# A helical minibinder against ribonuclease VapC

The site on ribonuclease VapC from Gammaproteobacteria poses a mixed chemical problem. Leucines, a valine, a proline and a tryptophan offer nonpolar surface, but they lie among acidic and amide side chains that are costly to bury without partners. A binder must cover the first group while accommodating the second.

Target sequence: MKVAVDSSILVAALLPHEDGHQACVALLEQSSHVTAWPHVMSETFSSLTGGRHGWRAKPNQASQLIDDLLPQLSFTELTATDMSAALREAHLVGVRGGAIYDYLHLVAAKKAGAEAFYTLNSRHFAAVARAGDPHILSPESSL

Starting binder sequence: MKVDYEEFVEYMKTANLEEAKEYLKELLKEYGVSSLRLKTMVTWASIENGLDDKYEKLLEEILEEEQ

In silico complex, binder last:
């Protein structure tokens, strides 16, 4: 089964005391076909270096942490043609401002043929989901 | 995955090099802690808790030996 993820999964997998860390690590390691839109890497870098909780990774530390994730992922690109087509349709789901990035994550997930899209922000993605998009799921913390 | 991050940090900061090496191997092999989780714990212990960054290299060496 192919699944897609957003950057919230990657960020939590890279922050060892974050709620959901172990569930996100398990998701990435137990799923055989995890794909993401490459923008997840810049979103993850921004989160790790931005210091939301008073501590922040230096740029080279953040890049190394992201590199540690790469064996777990494949990437689904959006071409300029893909982007243009997606933007023409964005009005149909009421997308504007920063919500465009969540929408594009789902566009990439659908392009990849993912059956599920995992995120820690399921409400955000549900707000911009189209008919026929992958099922939006949260990883479970199970033992 | 029985070891939480705070417990990990406390042990690593008090262990000598040989004890730390054996602990990392035990977590990986006996407790089944994933290599990704171990890498993130060592890195963040260095960033925010004063752990010597030499343990990042030590973990890389341990993971290479398992291959």

All structures and outcomes here were computed, and binding was never measured.

The 67-residue starting design met the target mainly through helix 3, with additional contacts from binder Y5 in helix 1 and binder S34 in a loop. Each mutant was made from and compared with the best design so far, called the reference. All mutations were in the binder.

## Helix 1 and the edges of the interface

Y5R/E6A/R37F ranked far lower than the starting design. Binder Y5 had rested against target P16 and H17, E6 had grazed target H17, and R37 had hydrogen-bonded to target H21 while lying against Q22. Phenylalanine cannot supply that bond, but the mutant had no reliable pose, and the three effects could not be separated.

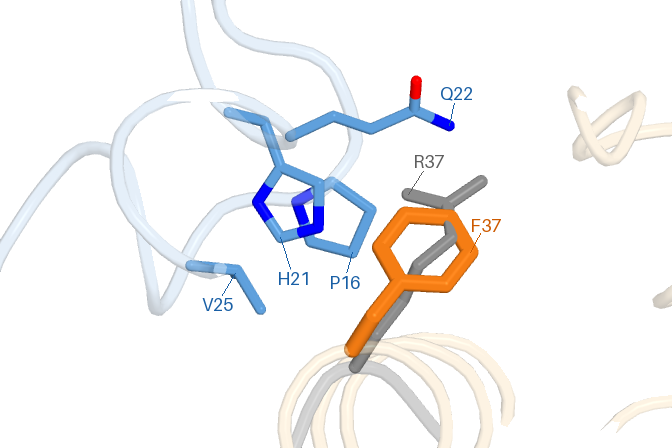
R37F near target P16, H21, Q22 and V25, with the old side chain gray, the new one orange and target residues blue. Dashes in these pictures mark polar contacts in a single prediction; the text follows the consensus of the predictions, so the two can differ.

Y5H/M41A/E48D was a poorer predicted binder. Binder Y5 and M41 had both covered target P16, and E48 had lain against target W55. All three side chains became smaller, plausibly leaving nonpolar surface exposed, although the placement was too uncertain to show this.

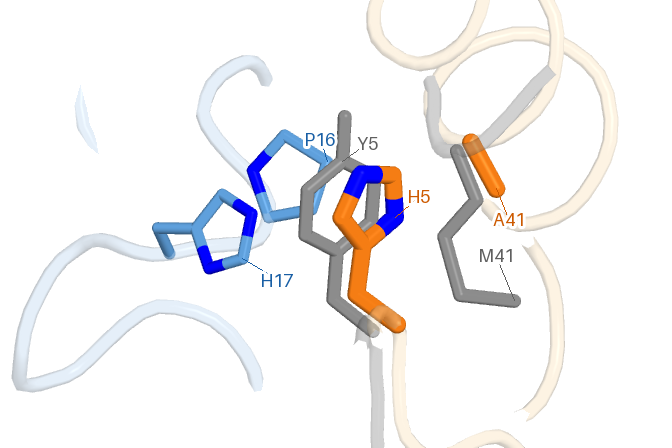
Y5H and M41A near target P16 and H17.

E6K/S35L/E56Q ranked higher and became the reference. Binder position 6 lost its faint contact with target H17, position 35 still only brushed target E29, and position 56, in helix 4, remained out of steady contact. These contacts did not explain the gain. Removing acidic groups opposite a site with acidic residues may have helped.

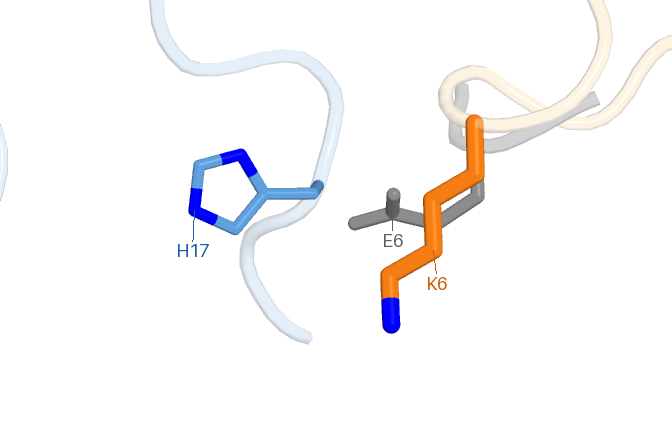
E6K near target H17.

M1R/S34H/R37I was predicted to weaken binding. Binder S34 had hydrogen-bonded to target E29, whereas histidine only skimmed V25 and E29. Isoleucine at 37 lay against target V25 but gave up the bond to H21, and position 1 lost a marginal contact with target Q22. The lost hydrogen bonds were the likeliest cause.

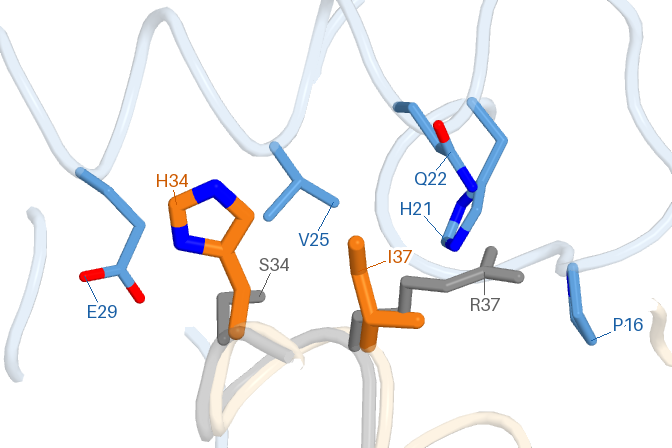
R37I and S34H near target H21, Q22, V25 and E29.

## The contact face of helix 3

W44M ranked far worse. Binder W44 had hydrogen-bonded to the backbone of target L14 and nestled against L15, P16, W55, R56, A57 and L65. The mutant could not be placed with confidence. Methionine is nonpolar but lacks the broad ring and NH donor of tryptophan, so this position probably depended on shape and hydrogen bonding as well as hydrophobicity.

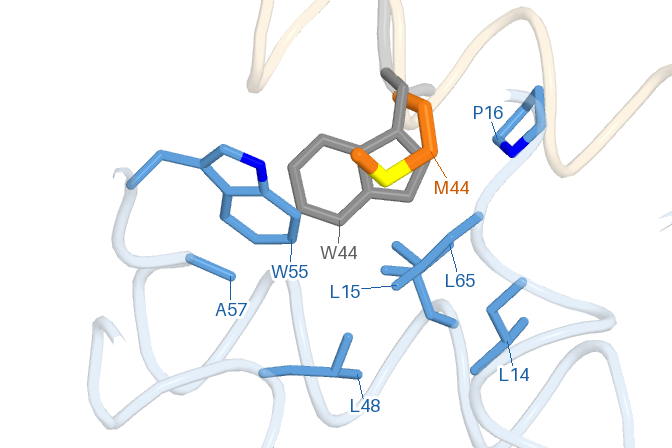
W44M among target L14, L15, P16, W55, A57 and L65.

T43K was expected to enhance affinity and was carried forward. Threonine had contacted only target L65. Lysine kept that contact, extended along target Q64 and formed a salt bridge with D68. Its hydrocarbon stem and charged tip appeared well matched to a leucine bordered by an acid.

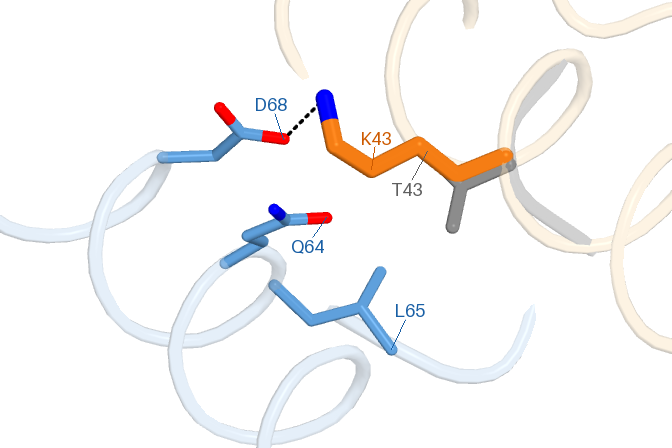
T43K beside target Q64, L65 and D68.

R37Q ranked lower than this new reference. Binder R37 had hydrogen-bonded to target H21 and the backbone of P16 while lying along Q22. Glutamine only rested against H21. Polarity alone was apparently insufficient without the reach and donor geometry of arginine.

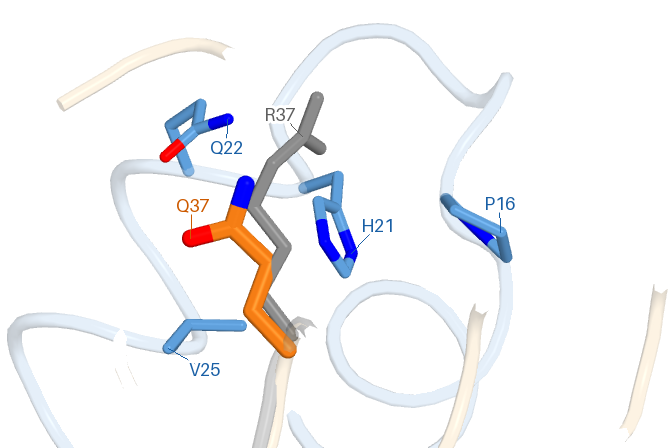
R37Q near target P16, H21 and Q22.

Y5L/L35F/E48M was expected to reduce affinity. Leucine at 5 retained target P16 and H17 but no longer reached W55, while the contacts at binder positions 35 and 48 were unchanged. Elsewhere, binder L36 shifted from target D68 toward L28, E29 and Q72, R37 lost its bond to target H21, and T40 left target L14. Helix 3 seemed to have been reseated less favorably.

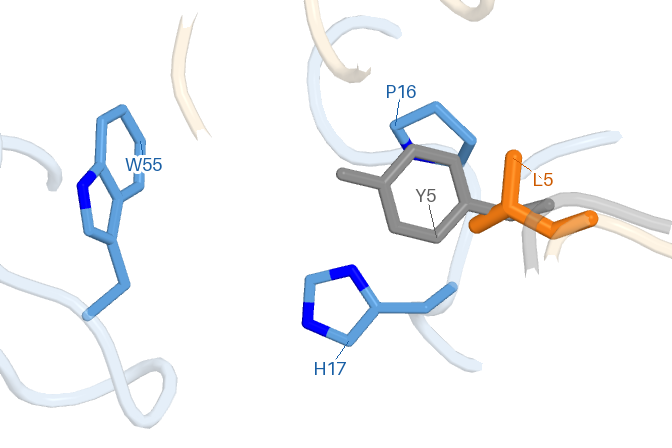
Y5L near target P16, H17 and W55.

## The start of helix 3 and neighboring positions

L36F/M41A/K43F was a much poorer predicted binder, with no dependable pose. Binder L36 had fitted against target V25, D68 and L69, and its backbone had hydrogen-bonded to E29. A rigid ring may have crowded that space. The mutant also removed the binder's methionine from target P16 and its lysine from the salt bridge with target D68.

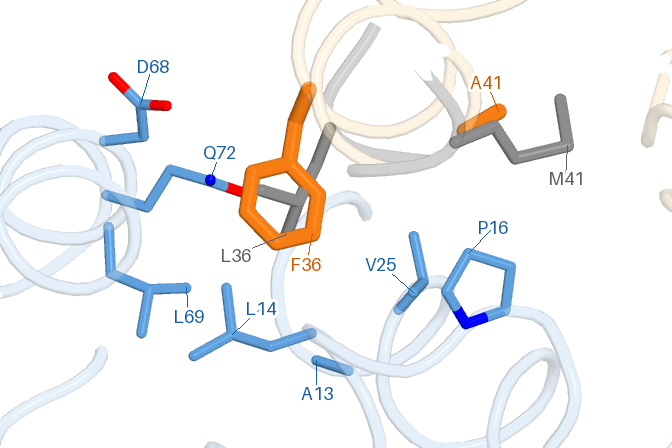
L36F and M41A near target P16, V25, D68 and L69.

S34V/T40I/I47V also ranked far lower, and its position on the target was uncertain. Valine at 34 lacked the hydroxyl for bonding to target E29, isoleucine at 40 added bulk where threonine had met target L14, and valine at 47 shortened the side chain touching target Q61. Any of these could have contributed.

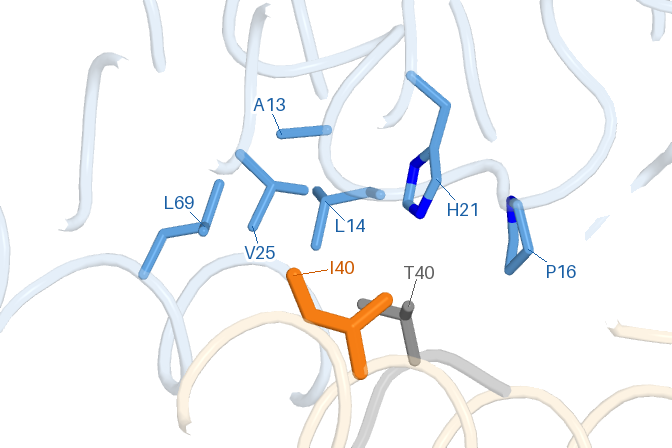
T40I near target A13, L14, P16 and H21.

S34R/L36S/E48K was predicted to weaken binding sharply. Serine at 36 offered little cover for target V25 and L69, and long cationic side chains replaced the binder's partners for target E29 and W55. No convincing pose emerged. Added positive charge, even near a glutamate, did not offset whatever was lost.

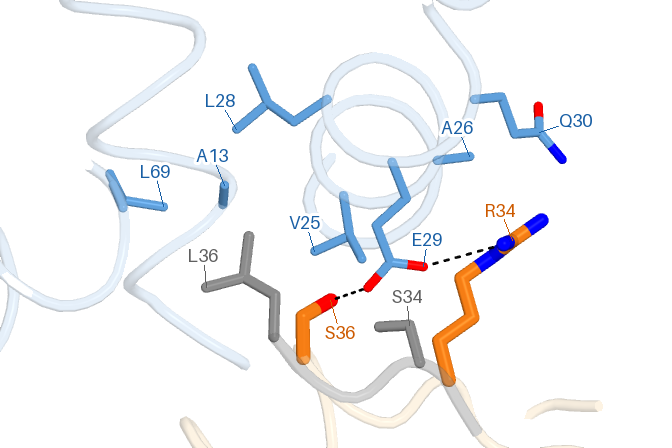
L36S and S34R near target V25, L28, E29 and L69.

L28M/K43T/L51N ranked worse. Binder positions 28 and 51 made no steady target contact before or after. Threonine at 43 again touched only target L65, giving up Q64 and the salt bridge with D68. This reversal of T43K was the probable cause, though effects on the binder's fold could not be excluded.

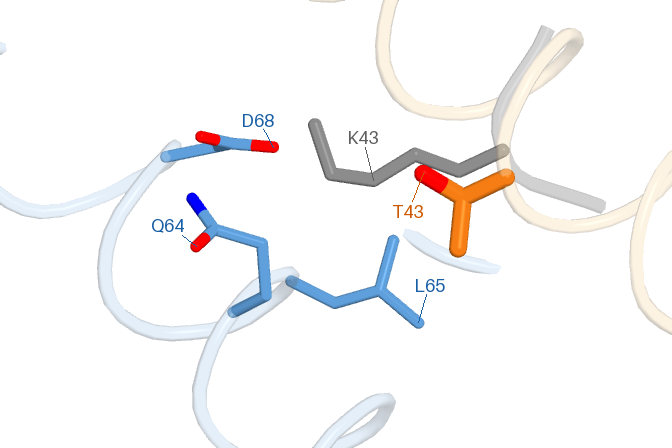
K43T beside target Q64, L65 and D68.

Y5W/S34D/L36Y ranked much worse and lacked a trustworthy placement. Aspartate at 34 put a negative charge where serine had bonded to target E29, inviting repulsion. Larger side chains at binder positions 5 and 36 may also have fitted poorly against target P16 and V25, respectively.

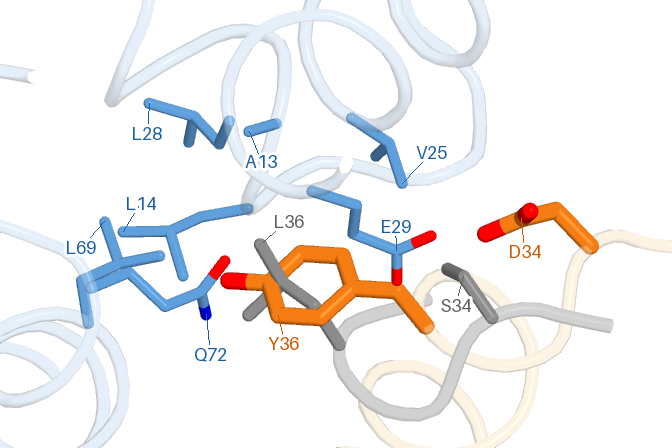
L36Y and S34D near target V25, L28, E29 and L69.

## The middle and end of helix 3

E48D ranked about the same, and the reference was retained. Glutamate had lain against target W55, whereas aspartate only grazed W55 and R56. This contact therefore seemed to contribute little, suggesting that the earlier loss with Y5H/M41A/E48D arose at binder position 5 or 41.

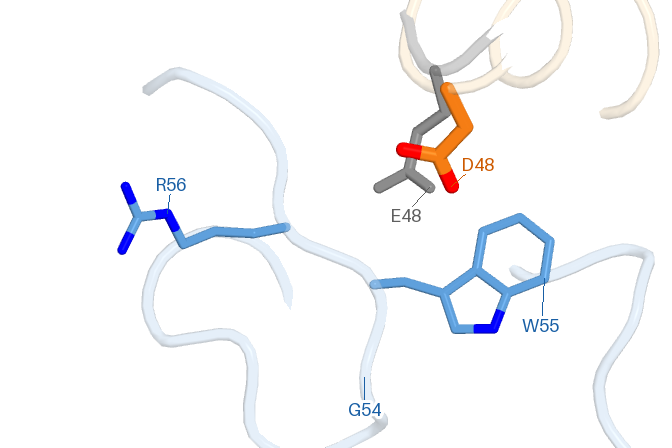
E48D near target W55 and R56.

E10K/R37A/T40V was a poorer predicted binder. Alanine at 37 lost the hydrogen bonds to target P16 and H21 and only brushed H21 and V25. Valine at 40 kept target L14 and added P16, while binder position 10 stayed clear of the target. Given the R37Q result, losing the arginine was the most plausible explanation.

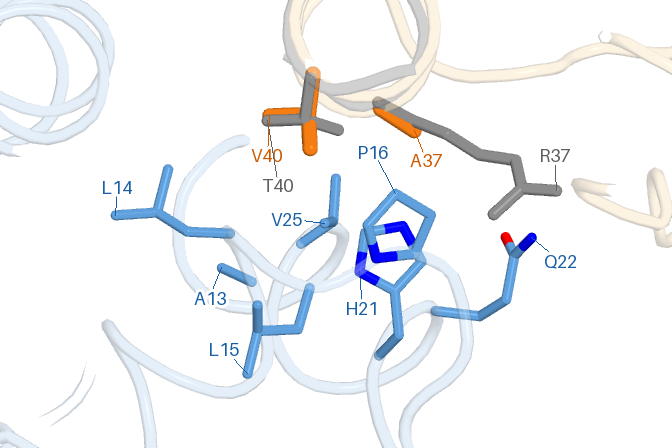
T40V and R37A near target L14, P16, H21 and V25.

S46V left predicted binding essentially unchanged and was not adopted. Neither side chain contacted the target steadily, so the added nonpolar surface apparently had no partner.

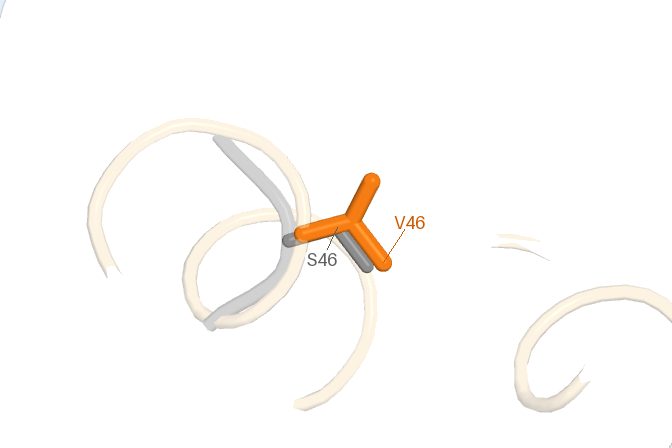
S46V, with no target residue close enough to be drawn.

L24Y/K39R/T40A was predicted to strengthen binding and became the reference. Arginine at 39 lay against target D68 as lysine had, and tyrosine at 24, in helix 2, made no steady target contact. Alanine at 40 touched target P16 as well as L14, while binder L36 exchanged target D68 for E29 and Q72. A smaller residue at 40 may have let the helix settle closer, but no mutant isolated that effect.

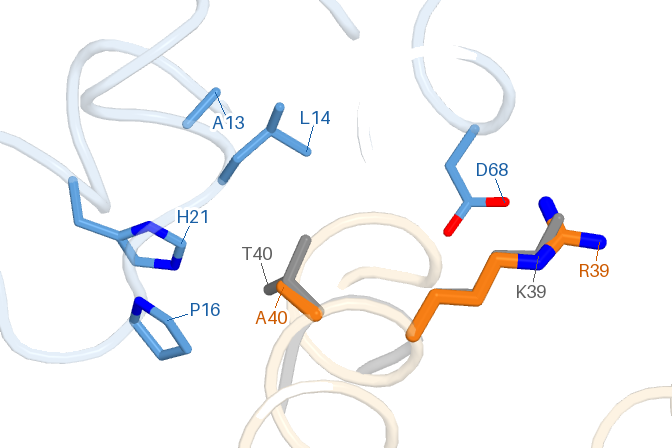
T40A and K39R near target L14, P16 and D68.

## The complete interface

The best design carried E6K/L24Y/S35L/K39R/T40A/T43K/E56Q. It ranked far higher than the starting design, and its interface was predicted with confidence.

Final binder sequence: MKVDYKEFVEYMKTANLEEAKEYYKELLKEYGVSLLRLRAMVKWASIENGLDDKYQKLLEEILEEEQ

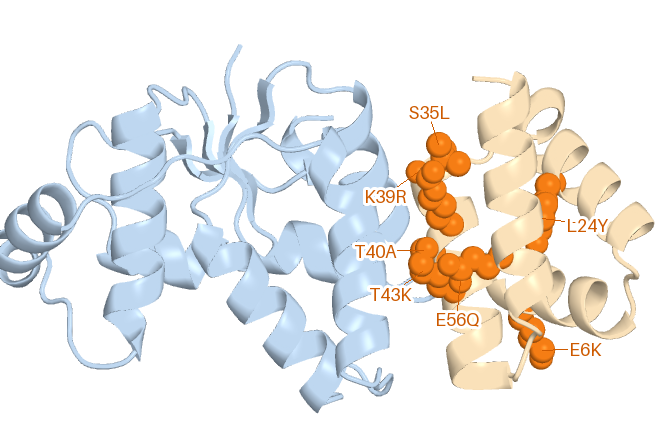
The final complex, with the target pale blue, the binder pale orange and side chains that differ from the start shown as orange spheres.

The predictions favored a helix anchored by three binder residues, each tested on its own. Tryptophan at 44 spanned the target's loops and bonded to the L14 backbone. Arginine at 37 reached target H21 and the P16 backbone. Lysine at 43 crossed target L65 to pair with D68.

Support for the other positions came only from combined mutations. These favored leucine at binder position 36 against target V25 and L69, serine at 34 bonding to target E29, and tyrosine at 5 and methionine at 41 over target P16. Alanine at 40 by target L14, arginine at 39 by target D68 and isoleucine at 47 by target Q61 completed the best interface. Binder positions 46 and 48 each tolerated a modest change.

The predictions argued most clearly against shortening the side chains at binder positions 37, 43 and 44. More tentatively, they disfavored aromatic or small polar residues at 36, added bulk at 40, and loss of the hydroxyl at 34.